# A minibinder against glycine cleavage T protein

A phenylalanine sits on an accessible strand of bacterial glycine cleavage T protein (aminomethyl transferase), two places from a tryptophan. This protein was the target for an 81-residue minibinder.

Target sequence: MRFDHDFLGREALEVEKAAPRRVLRTLVWDAEDVADVYASLFRPGEAYEYMDMPRDQRGFMWADRVTRAGQTVGVATSRGYSYWFRQMLSLSTLDVAASELGTELTVHWGRPGGRQKEIRAVVAAAPYKQDRSRGDLRPR

Starting binder: GRLPEDFTEVSIDALPDPDDPDEVIAVVVIENADGRLLALPNPLRGTPDEVLDELKRLGFDSPDVRIFFDDDGRPTRAERV

The two are predicted to dock like this:
């Protein structure tokens, strides 16, 4: 058998330069910026990429880059709309330096080559507000 | 849900679980050939070895995929070789 799993794993540990440490947070997407994405469907010119309202999340989903002052600080994942809070939310892994609760960050919405929308988002705790009726998002 | 075949790079953020210090929360983000980002809807959770086992089941131990690890043995990224 040619599985040299430990060797490949250990050998591939040419020590990667330490990336900034990251933490898991919720991002609360700005409601007016989200609404503008939908409003673009009714304007002349190219609309923004359609922003679906995901239901049950299965398989790989579209994720979005997160920046602060033009610098990449993380990624937004697991985007979904909360009927309870009336908010578009996502998880995000963020550099620690950009992760203080209440920090405003930018989520970049749009497919490569298409029209891009900078969506404001505010850092919140993960899990978000401990909504017990929604359950734990961890895989089982 | 297996690793898409058109990926170019994968980042894995294996974060310490604040509620269980022996476990990590691994957020897996894939960049495909068009530059689009995809992620699992839920992070992987478990010890580093349990997360690695799940990555293997998702296709990360195939012959044309190489996983990289940090000094603590946590996976940090993968690439097509």
């Amino acid at each position: 058998m040619r599985f040299d799993h430990d060797f490949l794993g250990r050998e591939a540990l040419e020590v990667e330069k330490a990336a900034p440490r990251r933490v898991l947070r919720t991002l609360v997407w700005d409601a007016e910026d989200v609404a503008d994405v939908y409003a673009s469907l009714f304007r002349p010119g190219e609309a923004y990429e359609y922003m679906d309202m995901p239901r049950d999340q299965r398989g790989f989903m579209w994720a979005d880059r997160v920046t602060r002052a033009g610098q990449t600080v993380g990624v937004a994942t697991s985007r979904g709309y909360s009927y309870w809070f009336r908010q578009m939310l996502s998880l995000s892994t963020l550099d620690v330096a950009a992760s203080e609760l209440g920090t405003e960050l930018t989520v970049h919405w749009g497919r490569p080559g298409g029209r891009q929308k900078e969506i404001r988002a505010v850092v919140a705790a993960a899990p978000y507000k401990q909504d017990r009726s929604r359950g734990d998002l961890r895989p089982r | 849900g297996r690793l898409p075949e058109d990926f170019t790079e994968v980042s894995i953020d294996a974060l310490p679980d604040p509620d269980d210090p022996d476990e990590v929360i691994a957020v897996v983000v894939i960049e495909n050939a068009d530059g689009r980002l995809l992620a699992l809807p839920n992070p992987l959770r478990g010890t580093p070895d349990e997360v690695l086992d799940e990555l293997k089941r998702l296709g990360f131990d195939s012959p044309d995929v190489r996983i990289f690890f940090d000094d603590d043995g946590r996976p940090t990224r993968a690439e097509r070789v």

The binder's third strand paired with that target strand, through backbone hydrogen bonds from binder Leu37 and Ala39 to target Ala63 and Met61. A script made each mutant from the working design, the best so far, and only improvements were carried forward. All structures and binding outcomes were computational predictions, and none was measured.

## E23R

Binder Glu23, in a loop, had no lasting contact with the target. With E23R, predicted binding ended up about as before. Arginine found no steady partner either, which probably made the charge reversal harmless.

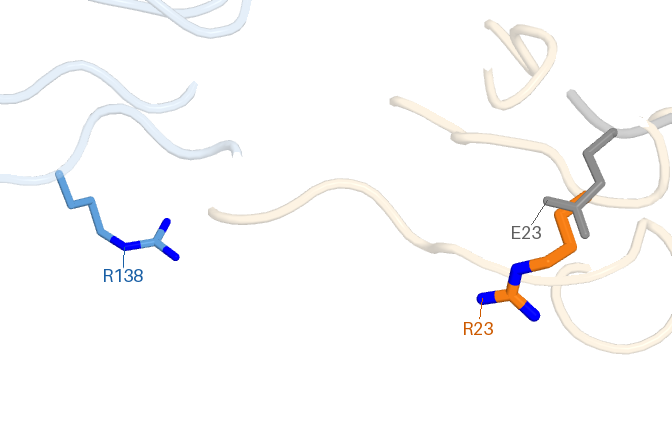
E23R near target Arg138, with the old side chain gray, the new one orange and target residues blue. Each close-up shows one of several predicted models, with close polar atoms joined by dashes; a bond that most other predictions lack is treated as absent in the text.

## F68Y+T76S

Binder Phe68 grazed target Leu13 and Glu16, while binder Thr76 hydrogen-bonded to that glutamate. The prediction for F68Y+T76S was flat. The pose shifted and neither new residue held a contact, suggesting that the old ones were dispensable.

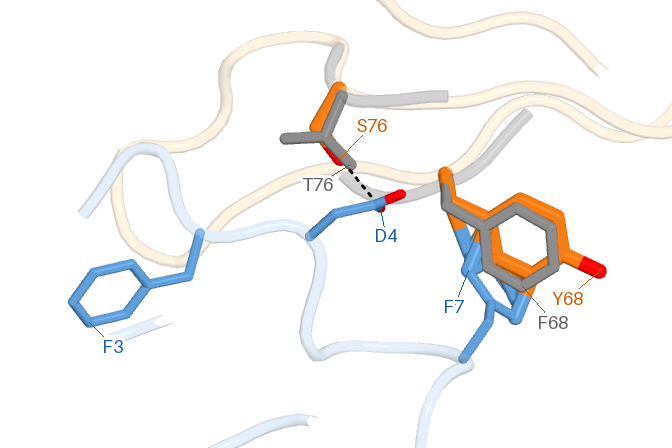
F68Y+T76S with target Phe3, Asp4 and Phe7, the old binder laid onto the new pose.

## V29E

Val29, in the binder's second strand, rested against target Val75. V29E was notable for greatly impairing predicted binding. No reliable pose emerged, plausibly because burying a carboxylate against a nonpolar side chain is costly.

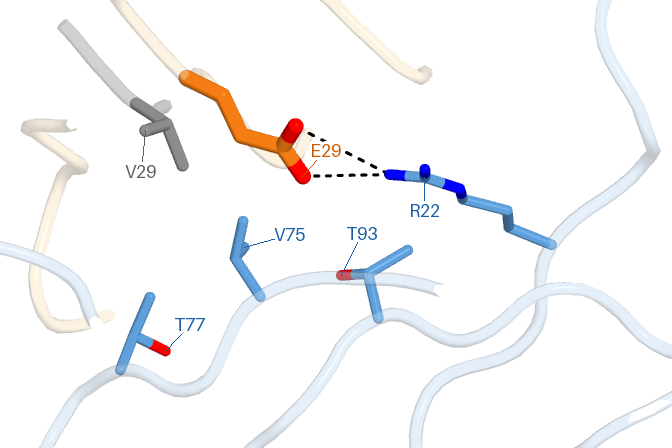
V29E with target Arg22, Val75, Thr77 and Thr93.

## R45D

Arg45, in the binder's fourth strand, brushed target Arg138 and Pro139. Under R45D, the modelled interaction was disfavored. The binder adopted a different pose, with aspartate just reaching target Arg58. Such faint contacts did not explain the loss.

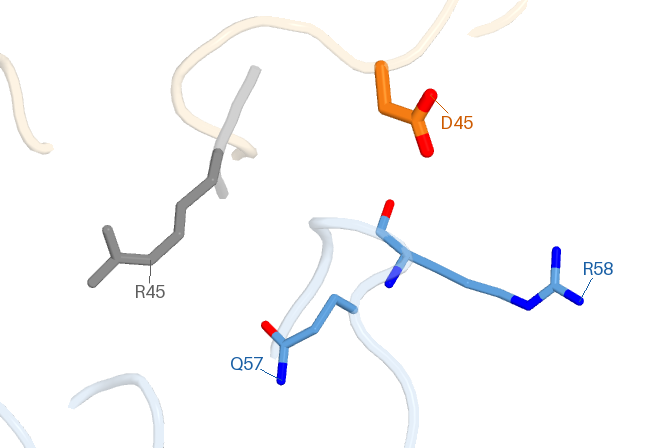
R45D with target Gln57 and Arg58, the old binder laid onto the new pose.

## P41A

Binder Pro41, just beyond the pairing strand, lay against target Gln57, Arg58 and Gly59, its backbone hydrogen-bonded to Ser78. With P41A, the binder was predicted to bind better, and the edit was kept.

In a shifted pose, alanine added a backbone hydrogen bond with target Gly59 and contact with Met61, while binder Asn42 bonded to the backbone of target Gln57. Proline lacks an amide hydrogen, so replacing it probably let the strand pairing extend.

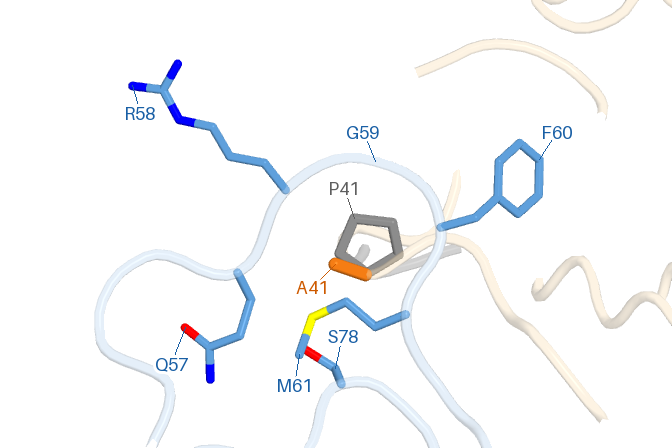
P41A with target Gln57 through Met61 and Ser78.

## R36Y+A41S

Binder Arg36 lay against target Trp62, Pro112 and the like-charged Arg111; binder Ala41 met target Gln57, Arg58 and Met61. The call for R36Y+A41S was a large drop in predicted binding.

The pose shifted. Tyrosine retained Trp62 and Pro112, whereas serine kept only the Gly59 backbone bond, and binder Asn42 lost its bond. A hydroxyl may fit poorly at position 41, but neither edit was isolated.

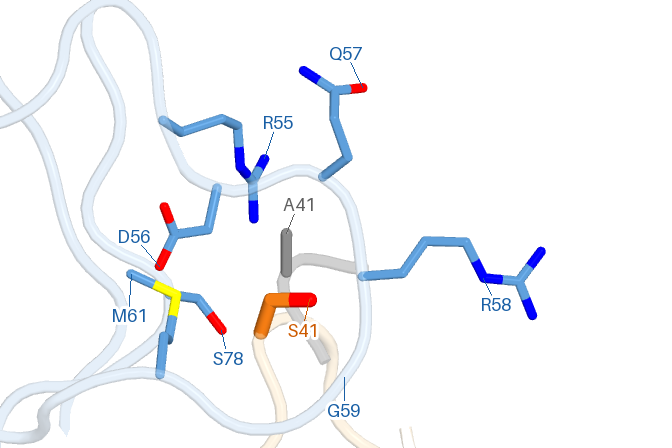
A41S with target Arg55 through Gly59, Met61 and Ser78.

## F60L

The binder's own Phe60, in a loop, made no persistent target contact. F60L merited attention because it improved predicted binding, and it joined the working design.

Leucine reached target Phe60, and in the shifted pose binder Ala14, Pro16 and Pro21 engaged target Glu16, Pro20 and Lys17, respectively. The smaller side chain may have let the surfaces settle together.

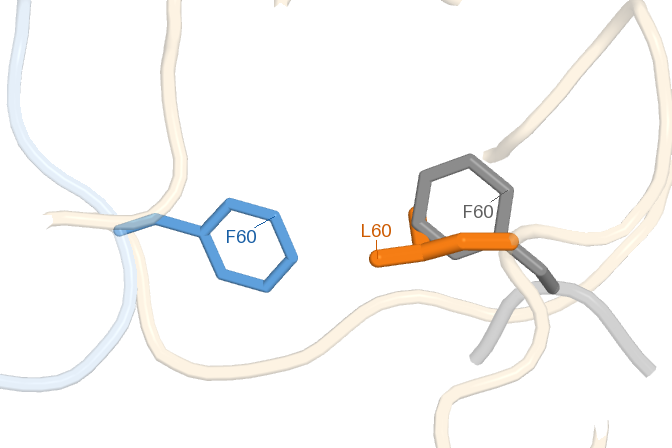
Binder F60L with target Phe60, the old binder laid onto the new pose.

## E9M+N42R

Binder Glu9, in the first strand, skimmed target Arg2, and binder Asn42 bonded to the backbone of target Gln57. Under E9M+N42R, the computed interaction was favored, and both edits were kept.

Methionine had no steady partner, and arginine only grazed target Arg58 and Arg140. Elsewhere, binder Leu15 replaced Asp13 against target Thr93, and binder Val28 reached target Phe60. The benefit may have been indirect and could not be assigned to either edit.

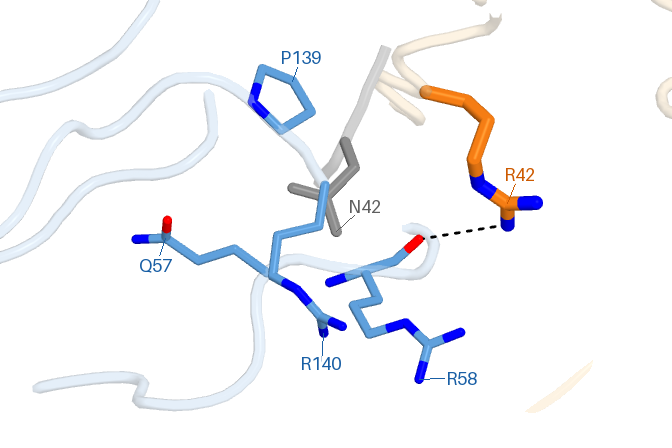
N42R with target Gln57, Arg58, Pro139 and Arg140.

## D49N

Asp49, on the binder's helix, formed a salt bridge with target Arg10. As for D49N, expected binding stayed about level. Asparagine still leaned on Arg10, suggesting that the charge pair added little.

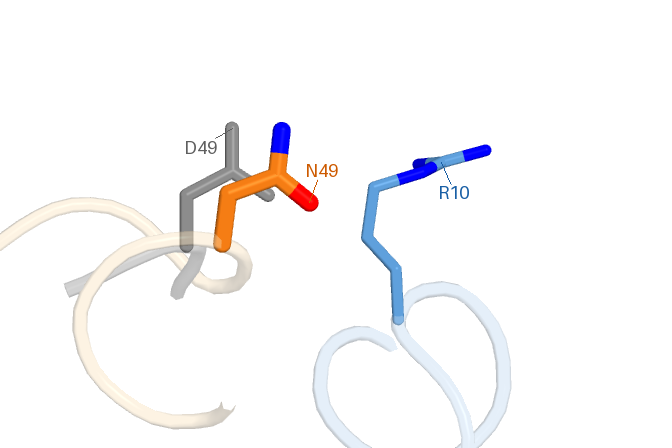
D49N with target Arg10.

## L55M

Binder Leu55, on the same helix, lightly touched target Leu8 and Leu13. The forecast for L55M was essentially unchanged binding. Methionine held no contact, and gains and losses elsewhere apparently balanced.

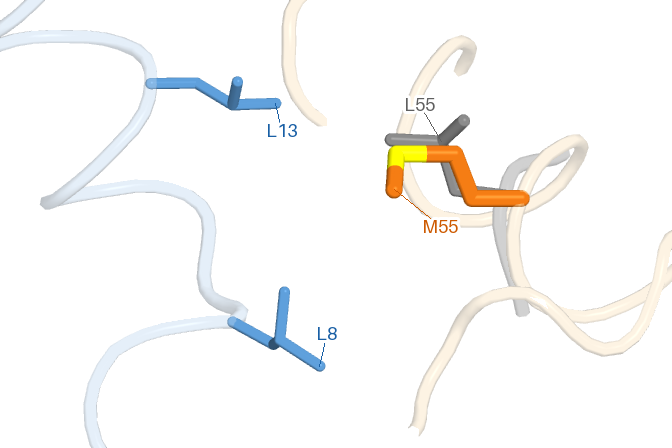
L55M with target Leu8 and Leu13.

## L38F+R42H

Binder Leu38, on the pairing strand, spanned target Phe60, Met61 and Trp62; binder Arg42 grazed target Arg58 and Arg140. L38F+R42H was of interest because it impaired predicted binding.

Phenylalanine kept the same partners and histidine bonded to target Gln57, but the pose shifted and binder Phe7 left target Trp62. The larger ring may have crowded its neighbors, though either edit could have been responsible.

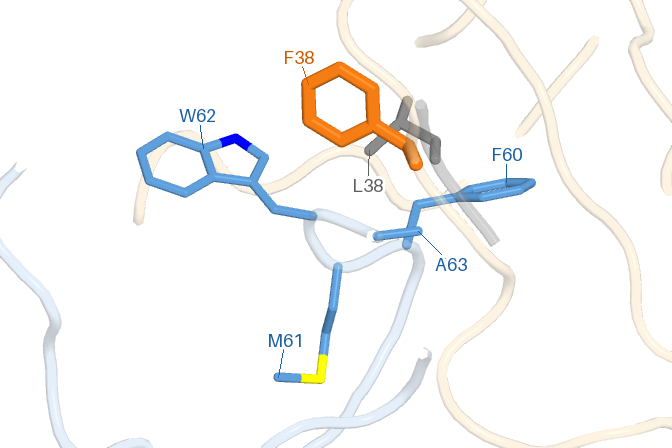
L38F with target Phe60, Met61, Trp62 and Ala63.

## F7L

Phe7, in the binder's first strand, sat against target Trp62. Under F7L, the modelled interaction was disfavored. Leucine made no steady contact, probably lacking the reach and flat face to meet the tryptophan.

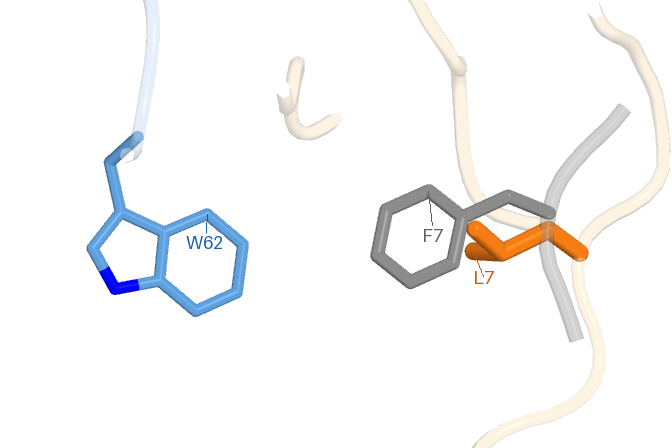
F7L with target Trp62.

## P75R

Binder Pro75, in a loop, rested on target Phe60. With P75R, predicted binding ended up worse. The pose shifted, leaving arginine near target Arg22. Lost nonpolar contact and charge repulsion were both plausible causes.

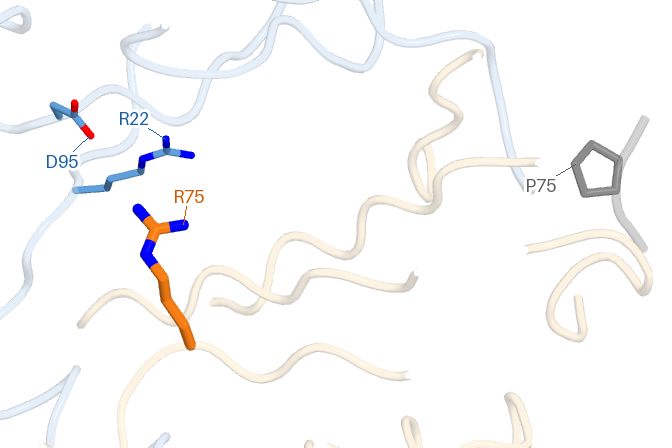
P75R with target Arg22 and Asp95, the old binder laid onto the new pose.

## I30F+D34S

Binder Ile30, in the second strand, contacted target Phe60, and binder Asp34, in a loop, brushed target Pro112. The call for I30F+D34S was flat predicted binding. Serine still brushed Pro112, but phenylalanine had no stable partner. New contacts, including binder Met9 with target Phe7, may have compensated.

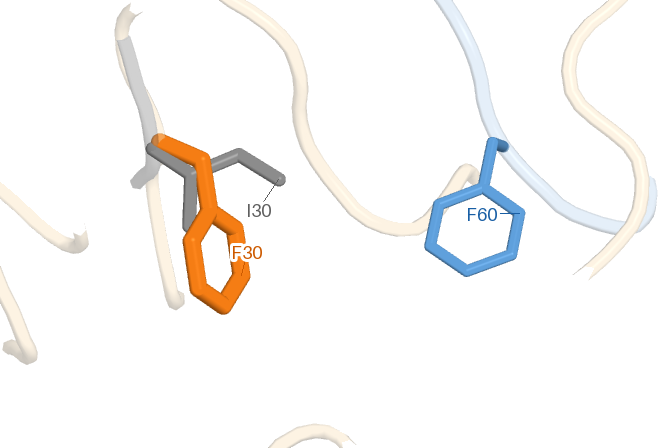
I30F with target Phe60.

## D34S

Binder Asp34, at the fringe of target Pro112, was next edited alone. D34S was informative because it did not move predicted binding. Serine kept the glancing contact, implying that the charge was unnecessary and that I30F had also been roughly neutral.

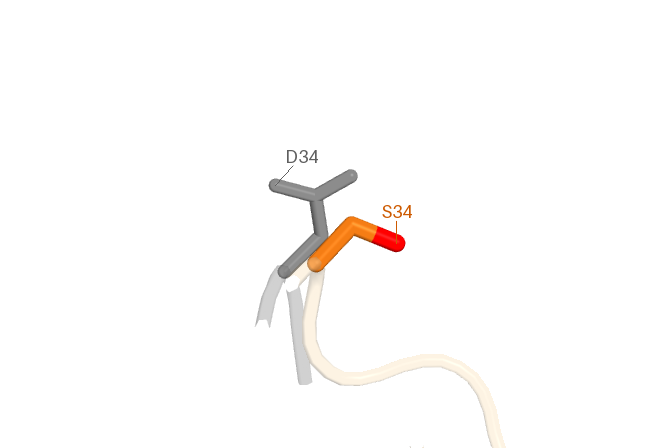
D34S, with no target residue close enough to be drawn.

## L40A

Binder Leu40, on the pairing strand, covered target Gly59 and Phe60. Under L40A, the computed interaction was strongly disfavored. Alanine touched only Phe60, the pose shifted, and binder Phe7 lost target Trp62. Leucine's bulk probably helped seat the strand.

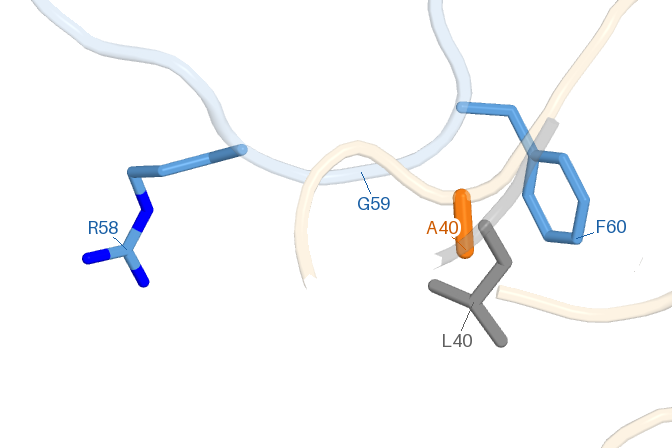
L40A with target Arg58, Gly59 and Phe60.

## V27H

Val27, in the binder's second strand, touched target Thr93. With V27H, predicted binding ended up better, and the edit was kept. Histidine reached target Leu24 as well as Thr93, and binder Asp13 regained its hydrogen bond to that threonine. The ring probably filled space that valine had left open.

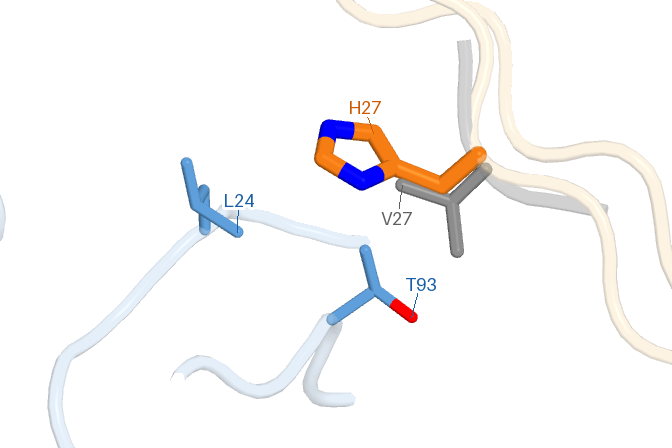
V27H with target Leu24 and Thr93.

## L38R

Binder Leu38 now lay against target Phe60 and Trp62. The prediction for L38R was sharply weaker binding. Arginine touched both rings and Met61, but binder Arg2 and Phe7 lost target Trp62. As with phenylalanine here, a larger residue may have disturbed its neighbors, this time also bringing charge into a nonpolar cluster.

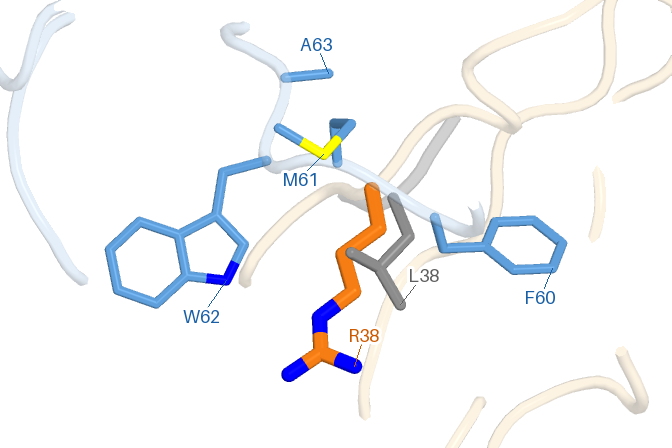
L38R with target Phe60, Met61, Trp62 and Ala63.

## A14E

Ala14, in the binder's first strand, abutted target Glu16. A14E deserved a look because it impaired predicted binding. Glutamate touched target Leu13 and Glu16, while binder Val51 lost that leucine. Crowding and repulsion between carboxylates were likely reasons.

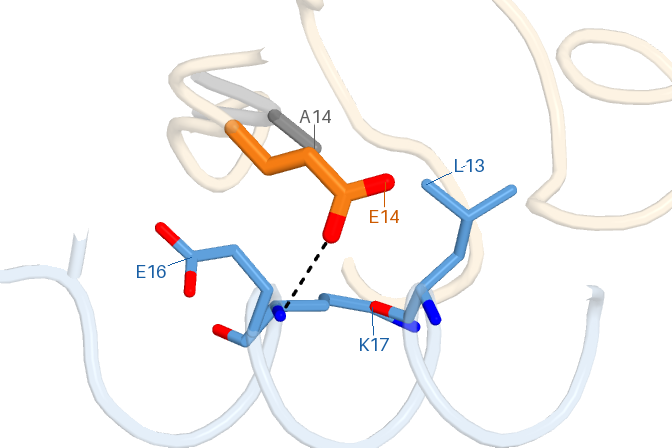
A14E with target Leu13, Glu16 and Lys17.

## The final design

The best design combined E9M+V27H+P41A+N42R+F60L. Its interface was confidently modelled, and it was predicted to bind far better than the starting binder.

Final binder: GRLPEDFTMVSIDALPDPDDPDEVIAHVVIENADGRLLALARPLRGTPDEVLDELKRLGLDSPDVRIFFDDDGRPTRAERV

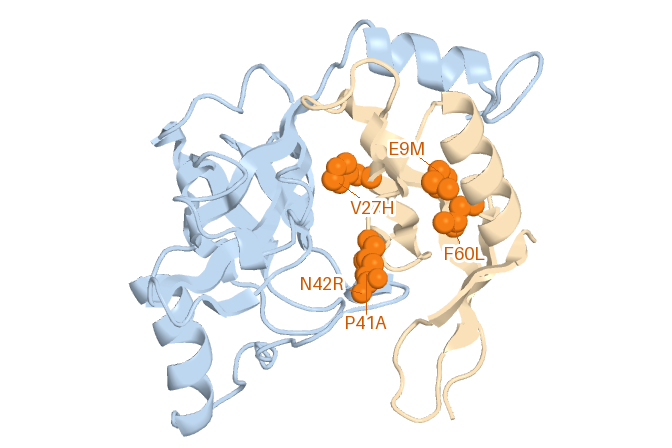
The final complex, with the target pale blue, the binder pale orange and side chains that differ from the start as orange spheres.

## What the target wants

The predictions favored a binder that paired its backbone with target Ala63, Met61 and Gly59 through positions 37, 39 and 41, with alanine preferred to proline at 41. They also favored nonpolar side chains around the target's aromatic pair: binder Leu38, Leu40, Leu60 and Pro75 against Phe60, and binder Phe7 and Leu38 against Trp62. Alongside, binder Val29 suited target Val75, and binder His27 spanned target Leu24 and Thr93. Binder Met9 and Arg42 were supported only as a pair.

The predictions argued against adding charge at binder positions 14, 29, 38 and 75, shrinking positions 7 or 40, and placing aspartate at 45. Charge changes at 23, 34 and 49 were tolerated, even at the cost of a salt bridge.